The target is AFR556Wp from Eremothecium, possibly a single domain of it: MLRNCLSRGVFVRRFGTPAPKVYQLEEIRRLVRQPAADKVLVDVREPAELRECKLPNAINLPLKTYPAALSLSEEEFKKVFGIDKPSPEKELIFFCQAGVRAEAAQDLANSYGYEKTAVWPGSMKEWLAHGGGENV

The starting nanobody, numbered sequentially along its chain: EVQLQASGGGLVQAGGSLRLSCAASRSIESILFMGWYRQAPGKQRELVASINSDGITYYPDSVKGRFAISRDNAENTVYLQMNSLKPEDTAVYYCNTIFDDGRLFWGQGTQVTVSS

Here is the predicted structure of the unmutated complex.
């Protein structure tokens, strides 16, 4: 059995973090066309990145500016973001530009008590490469 | 790979202080975020302090005014100063960081026990 120091993150133990559910582009397109009351699309890009293109009905929780957004009380969250804090019973689907920040955001959400979480790894890069919402 | 080592926990009387350290195996000058969390038995993990790349800090009301986060880039270490400790602060304390490429890493926990 090979016992090298090749293990990435072996000395970093993650507690209570399940493997994230993954959404594909077509599933995202369906949610954009027909929003579901039990699902929230979460764009974790910074506000400047949204000026050119954003998904309709996604909330913006910028990872750099507000990495602890989901740890805020409901009252604090509403003051900062102007919307109600998502219920822990809803599924949060994280995306960004290229997927990496989305994975971090999903992991952080789990640490704040959100167990129904998913990522869209393709994110806006994939959205834009495939015509965005065209032919919706 | 990045390794984080949280240390400095122990037993302390109510009203006392502890300083926790989170040492990174690489430079922390390029972090977007570092956070301290705690988890008591049977409870969810909760954020107790964070600091971003601009030095802006956040604390929940339960610890605001008692806890202070700081960073030492030369030592690749982030500290949590915990003052006026209460029995309800008893928990395993964890640190994490997000680097500028967006990847998240967690450290192992350190036990803090506050006796009445």
């Amino acid at each position: 059995m090979l016992r090298n120091c090749l293990s990435r993150g072996v000395f970093v133990r993650r507690f209570g973090t399940p493997a994230p559910k993954v959404y594909q582009l077509e599933e995202i397109r369906r949610l954009v066309r027909q929003p579901a009351a039990d699902k929230v699309l979460v764009d974790v890009r910074e506000p400047a990145e949204l000026r050119e293109c954003k998904l309709p009905n996604a909330i913006n929780l910028p990872l750099k500016t507000y990495p602890a957004a989901l740890s805020l009380s409901e009252e604090e969250f509403k003051k900062v973001f102007g919307i109600d804090k998502p219920s822990p019973e809803k599924e949060l689907i994280f995306f960004c530009q290229a997927g990496v920040r989305a994975e971090a955001a999903q992991d952080l959400a789990n640490s704040y008590g959100y167990e129904k979480t998913a990522v869209w790894p393709g994110s806006m890069k994939e959205w834009l490469a495939h015509g965005g919402g065209e032919n919706v | 790979e990045v390794q984080l080592q949280a240390s400095g926990g122990g037993l302390v009387q109510a009203g006392g202080s502890l300083r926790l350290s989170c040492a990174a195996s690489r430079s922390i000058e390029s972090i977007l975020f570092m956070g301290w969390y705690r988890q008591a038995p049977g409870k969810q993990r909760e954020l107790v302090a964070s600091i971003n790349s601009d030095g802006i800090t956040y604390y929940p009301d339960s610890v605001k005014g008692r806890f202070a986060i700081s960073r030492d880039n030369a030592e690749n270490t982030v500290y949590l100063q915990m003052n006026s400790l209460k029995p309800e602060d008893t928990a395993v304390y964890y640190c994490n960081t997000i680097f500028d490429d967006g990847r998240l890493f967690w450290g192992q926990g350190t036990q803090v026990t506050v006796s009445s």

All structures and binding effects described here are computed, not measured.

## Isoleucine at 96

What comes of changing N to I at position 96, in the binder's CDR3? The mutant scores far below the starting design, which remains the incumbent. N96 only grazes the target's L108, yet with isoleucine there is no reliable docked structure. So light a contact does not explain the loss; the asparagine may help shape the loop.

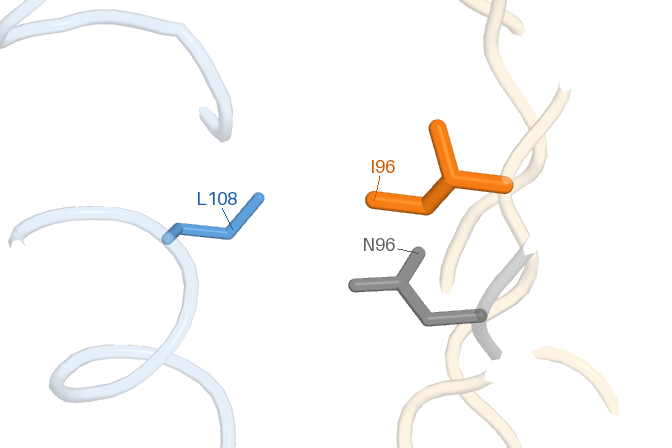
N to I at position 96 beside target L108, with the old side chain gray, the new one orange and target residues blue. Each close-up shows one of several predicted models, with close polar atoms joined by dashes; a bond that most other predictions lack is treated as absent in the text.

## Tyrosine at 32

How does L to Y at position 32, in CDR1, fare? Predicted affinity rises, and this mutant becomes the incumbent. Both side chains rest against the target's K64. An aromatic ring plausibly offers a broader surface for the lysine's hydrocarbon stem and a favorable face for its charge.

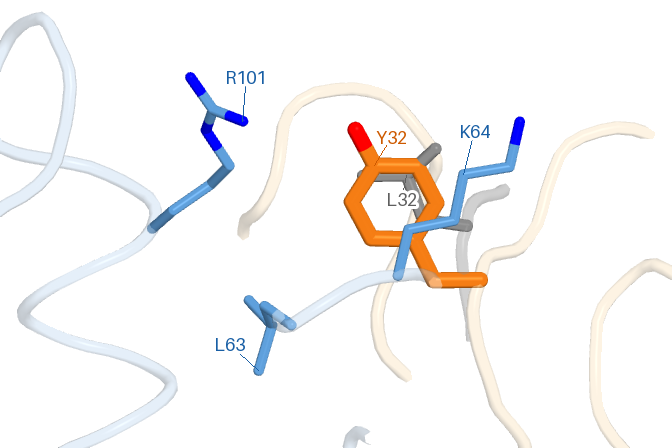
L to Y at position 32, with target L63, K64 and R101.

## Asparagine at 104

What about L to N at position 104, in CDR3? The mutant scores far below the incumbent. The binder's L104 lies against A104, D107 and L108 on a target helix, whereas the asparagine version cannot be placed with confidence. A polar amide is probably a poor substitute on this largely nonpolar patch.

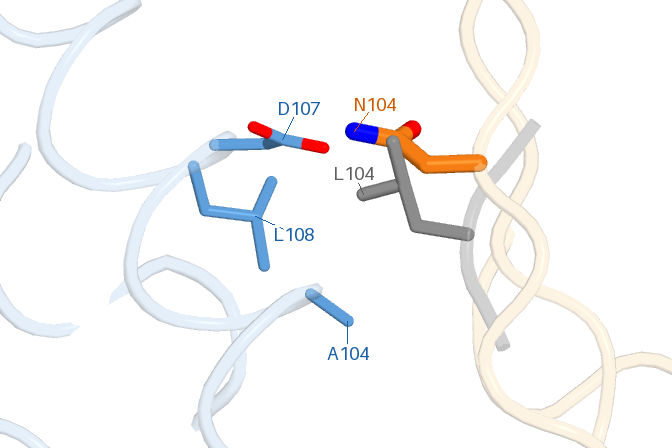
L to N at position 104, with target A104, D107 and L108.

## Isoleucine at 102, leucine at 103

What happens when G to I at position 102 accompanies R to L at position 103? Predicted affinity falls steeply. In the incumbent's CDR3, G102 skims the target's L63, V100, R101 and A104, while R103 leans on V100. The mutant has no dependable binding mode. Crowding at 102 or the lost arginine could be responsible, and this pair cannot separate them.

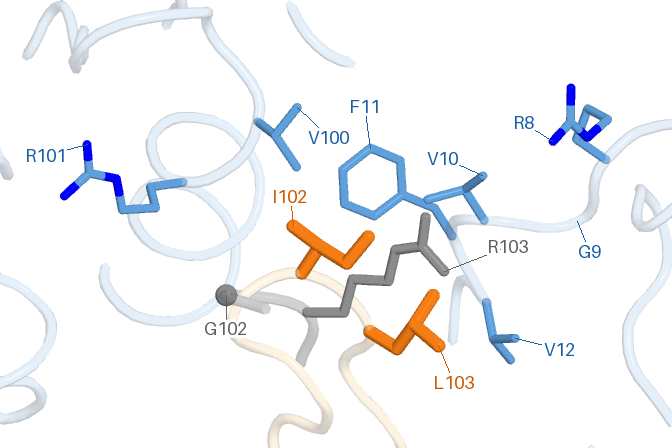
G to I at position 102 and R to L at position 103, with target R8 through V12, V100 and R101.

## Serine at 103

And R to S at position 103 alone? This mutant scores far below the incumbent, and its placement on the target is uncertain. Serine has neither the charge nor the long stem of arginine, so it probably cannot maintain the contact with the target's V100.

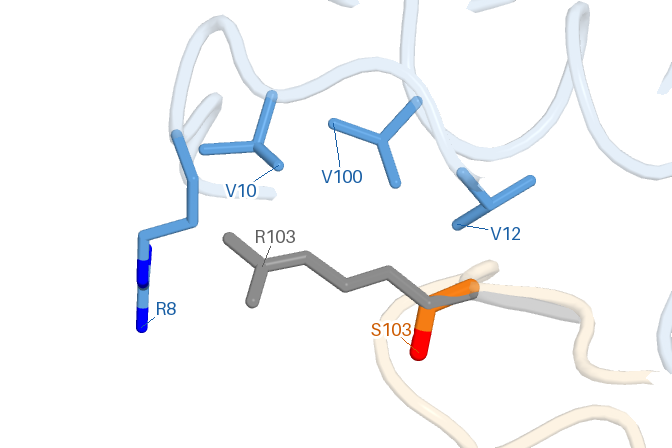
R to S at position 103, overlaid on the earlier pose, with target R8, V10, V12 and V100.

## Aspartate at 96

Where does N to D at position 96 lead? Predicted affinity falls sharply. The faint contact with the target's L108 gives way to an unsettled complex. Aspartate is nearly the shape of asparagine, so its failure alongside isoleucine suggests that the neutral amide itself matters, perhaps for hydrogen bonding within the binder.

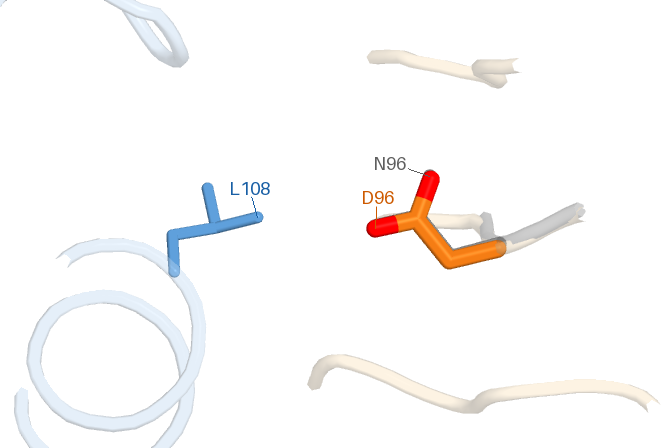
N to D at position 96, overlaid on the earlier pose, with target L108.

## Glutamine at 53

What does S to Q at position 53, in CDR2, do? The mutant scores about level with the incumbent and is not carried forward. Serine just brushes the target's K64, and the longer glutamine settles against it. The added contact may be offset by the cost of immobilizing a flexible side chain.

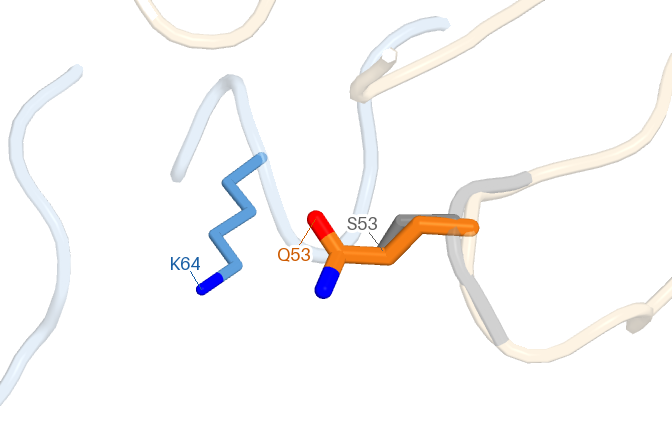
S to Q at position 53, with target K64.

## Phenylalanine at 98

How does the design respond to I to F at position 98, in CDR3? Predicted affinity falls a long way. I98 nestles against the target's L63 and L108, but phenylalanine yields no trustworthy arrangement. Since both are hydrophobic, the likely trouble is a rigid ring too large for the space.

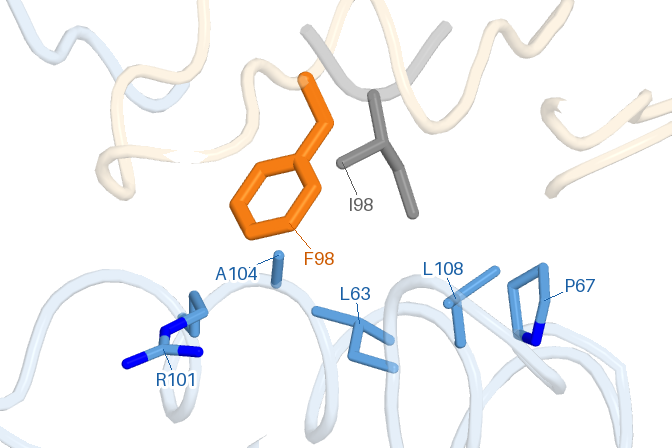
I to F at position 98, with target L63, P67, R101, A104 and L108.

## Glycine at 103

What follows from R to G at position 103? The mutant ends up scoring far below the incumbent, without a convincing docked position. Glycine removes the side chain that met the target's V100 and may also loosen the loop. As with serine, the inference is that arginine's reach or charge is needed.

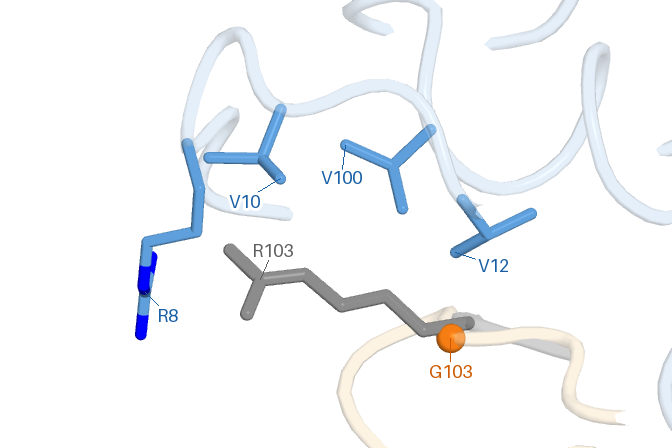
R to G at position 103, overlaid on the earlier pose, with target R8, V10, V12 and V100.

## Leucines at 102 and 103

What of G to L at position 102 together with R to L at position 103? There is a large fall in predicted affinity. The glycine's light contacts and the arginine's hold on the target's V100 are replaced by no well-defined interface. Losing R103 may be enough, given the single substitutions there, so the share due to position 102 is unknown.

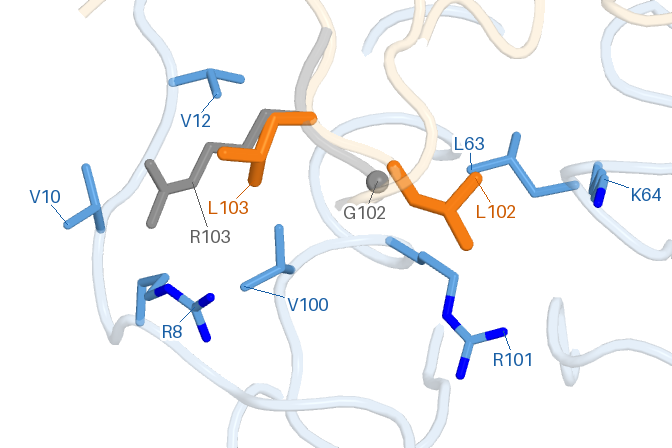
G to L at position 102 and R to L at position 103, overlaid on the earlier pose, with target residues including L63, V100 and R101.

## Serine at 56, leucine at 98

How do I to S at position 56 and I to L at position 98 perform together? The mutant scores above the incumbent and replaces it, carrying both substitutions forward. Position 56, in CDR2, has no consistent target contact before or after. L98 keeps the target's L63 but gives up L108, while the binder's F33 gains the target's A68. Leucine may let the surfaces seat differently, or serine may suit an exposed site; neither can be credited alone.

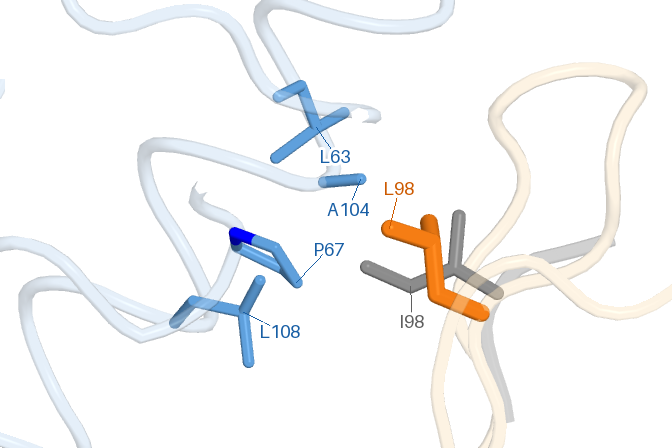
I to L at position 98, with target L63, P67, A104 and L108.

## Isoleucine at 104

What is the effect of L to I at position 104? Predicted affinity falls heavily. Isoleucine meets the same target residues, A104, D107 and L108, so the contacts do not explain the result. Branching next to the backbone may spoil the fit. Taken with asparagine, this suggests that both leucine's shape and its hydrophobicity count.

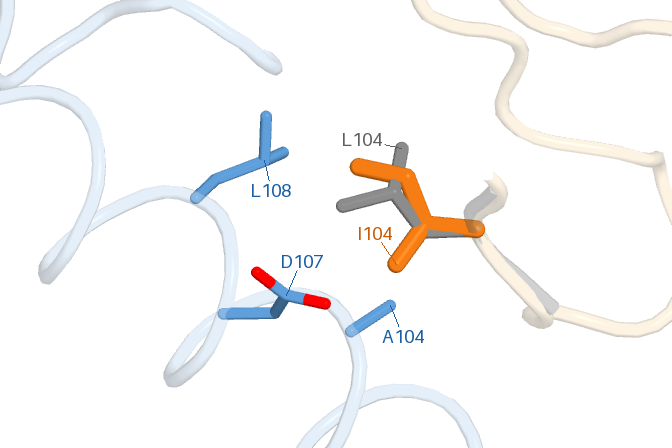
L to I at position 104, with the old binder overlaid on the new pose, beside target A104, D107 and L108.

## Lysine at 32

How does Y to K at position 32 compare? It scores far below the incumbent. The new lysine still lies against the target's K64, but it trades a ring for a like charge. Repulsion would fit the predicted order here, with tyrosine ahead of leucine and lysine heavily penalized.

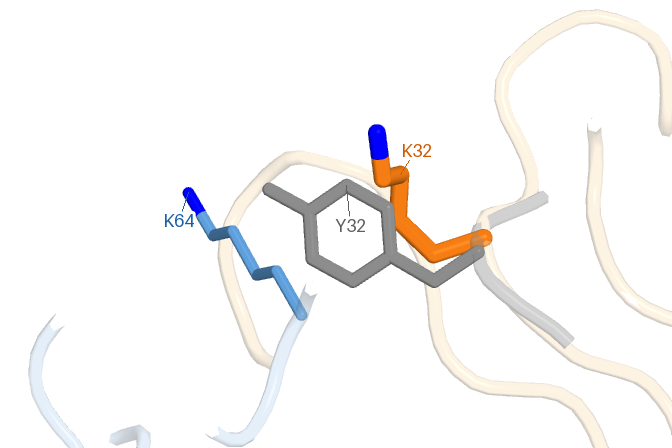
Y to K at position 32, with target K64.

## Lysine at 58

What about Y to K at position 58, in CDR2? Predicted affinity rises, giving a new incumbent. Tyrosine grazes the target's S71, and lysine grazes neighboring L72 instead. Such marginal contacts leave the gain unexplained, though a flexible, soluble side chain may suit the rim of the interface.

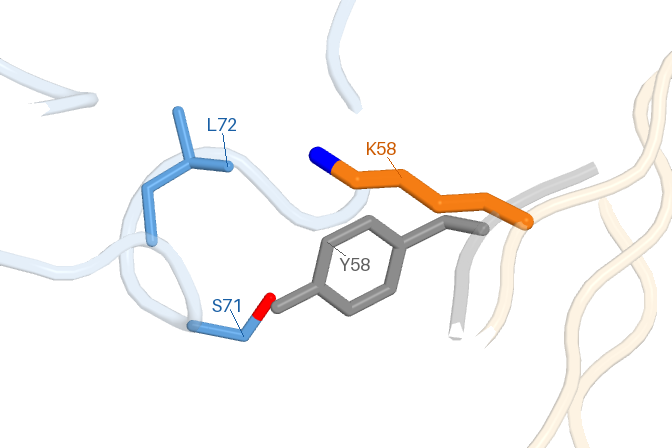
Y to K at position 58, with target S71 and L72.

## Valine at 102

What does G to V at position 102 do by itself? The mutant scores below the incumbent. Glycine lightly touches the target's V100, R101 and A104, whereas valine presses on R101 alone, and the binder's W106 loses the target's R14. A branched side chain may crowd this spot or restrict a bend that glycine allows.

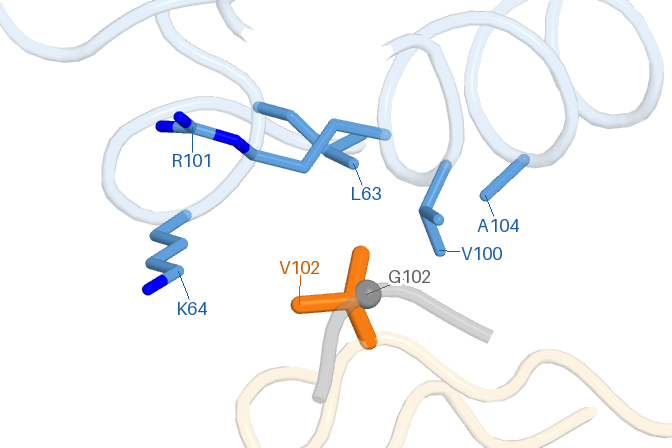
G to V at position 102, with target L63, K64, V100, R101 and A104.

## Leucine at 33

Where does F to L at position 33, in CDR1, leave the design? Predicted affinity falls. Phenylalanine covers the target's P67 and A68, but leucine keeps only P67. The binder shifts, and its W106 parts from the target's R14. Aromatic rings stack well on proline, and the smaller leucine probably covers this loop less effectively.

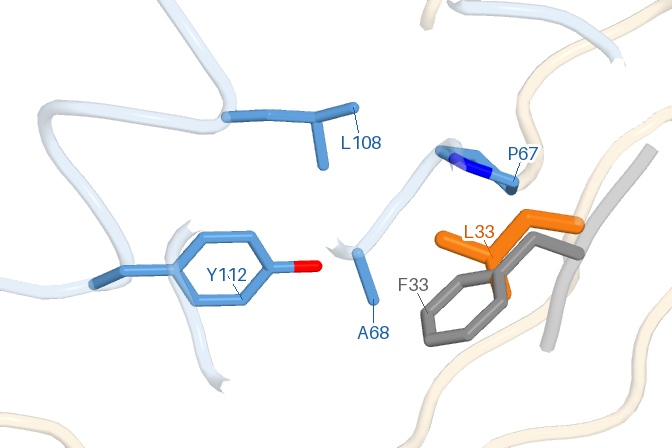
F to L at position 33, with target P67, A68, L108 and Y112.

## Glutamate at 52

What results from N to E at position 52, in CDR2? This mutant scores below the incumbent. A glancing contact with the target's P67 becomes a fuller one, while the binder's W106 again loses the target's R14. Proline offers nothing to balance a negative charge, which may make the closer approach costly.

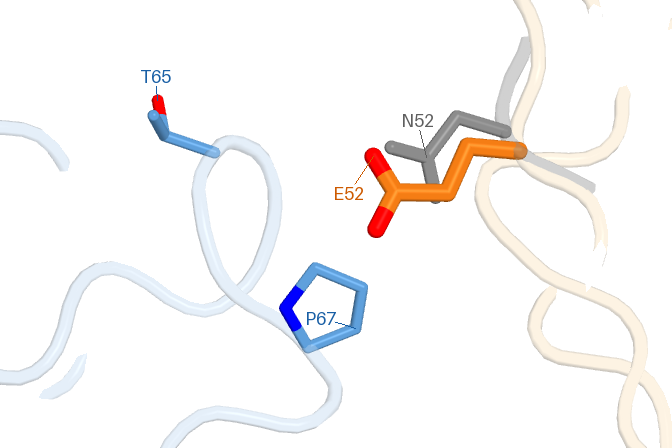
N to E at position 52, with target T65 and P67.

## Serine at 34

And M to S at position 34, in CDR1? Predicted affinity rises, and the mutant takes over as incumbent. Neither residue makes lasting contact with the target, so any benefit is presumably indirect, perhaps through the positioning of the binder's Y32 and F33. The contact between binder W106 and target R14 disappears here too, so its loss is a weak explanation for the earlier declines.

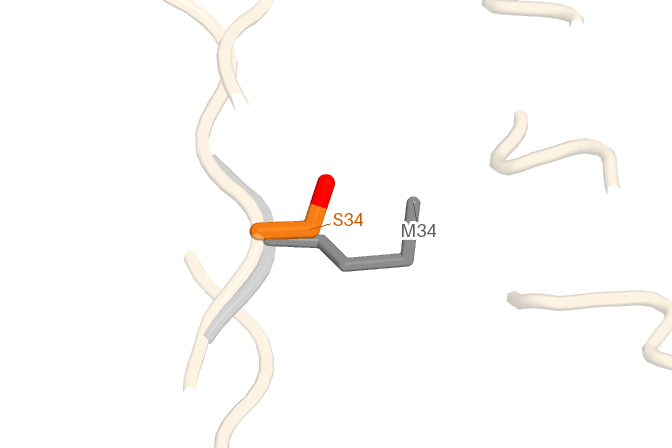
M to S at position 34, with no target residue close enough to be drawn.

## The design and its target

The best design overall carries Y32, S34, S56, K58 and L98. It scores far above the starting nanobody, and its interface is modelled with confidence.

Its sequence is: EVQLQASGGGLVQAGGSLRLSCAASRSIESIYFSGWYRQAPGKQRELVASINSDGSTKYPDSVKGRFAISRDNAENTVYLQMNSLKPEDTAVYYCNTLFDDGRLFWGQGTQVTVSS

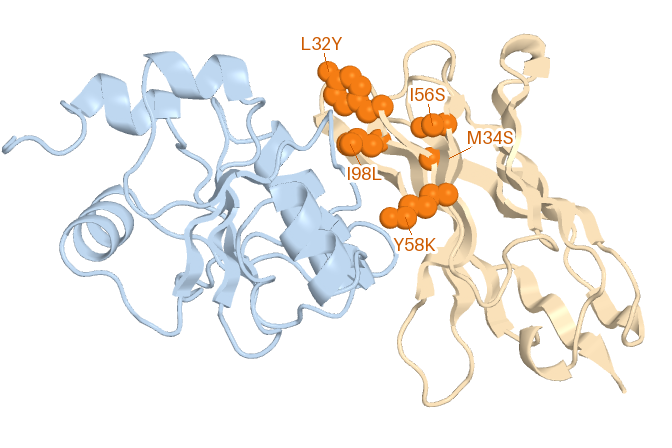
The final complex, with the target pale blue, the binder pale orange and side chains that differ from the start as orange spheres.

What does this target want from a binder? The predictions favor aromatic rings in CDR1, with Y32 against the target's K64 and F33 over its P67 and A68. In CDR3 they favor an aliphatic side chain at 98 against target L63, arginine at 103 against target V100, and specifically leucine at 104 against target A104, D107 and L108. N96 and G102 are best kept despite their light contacts.

The framework also carries the modelled interface, although no mutant tests it. Binder Y37 and L47 meet target Y112, with Y37 forming a hydrogen bond. Binder Y94, W106 and Q108 gather around target F15, and W106 also lies against target S111 and hydrogen-bonds to target D107.

The predictions favor lysine at 58 and serine at 34, for reasons the contacts leave open. They argue against a positive charge at 32, glutamate at 52, leucine at 33, phenylalanine at 98, a branched side chain at 102 and a short one at 103.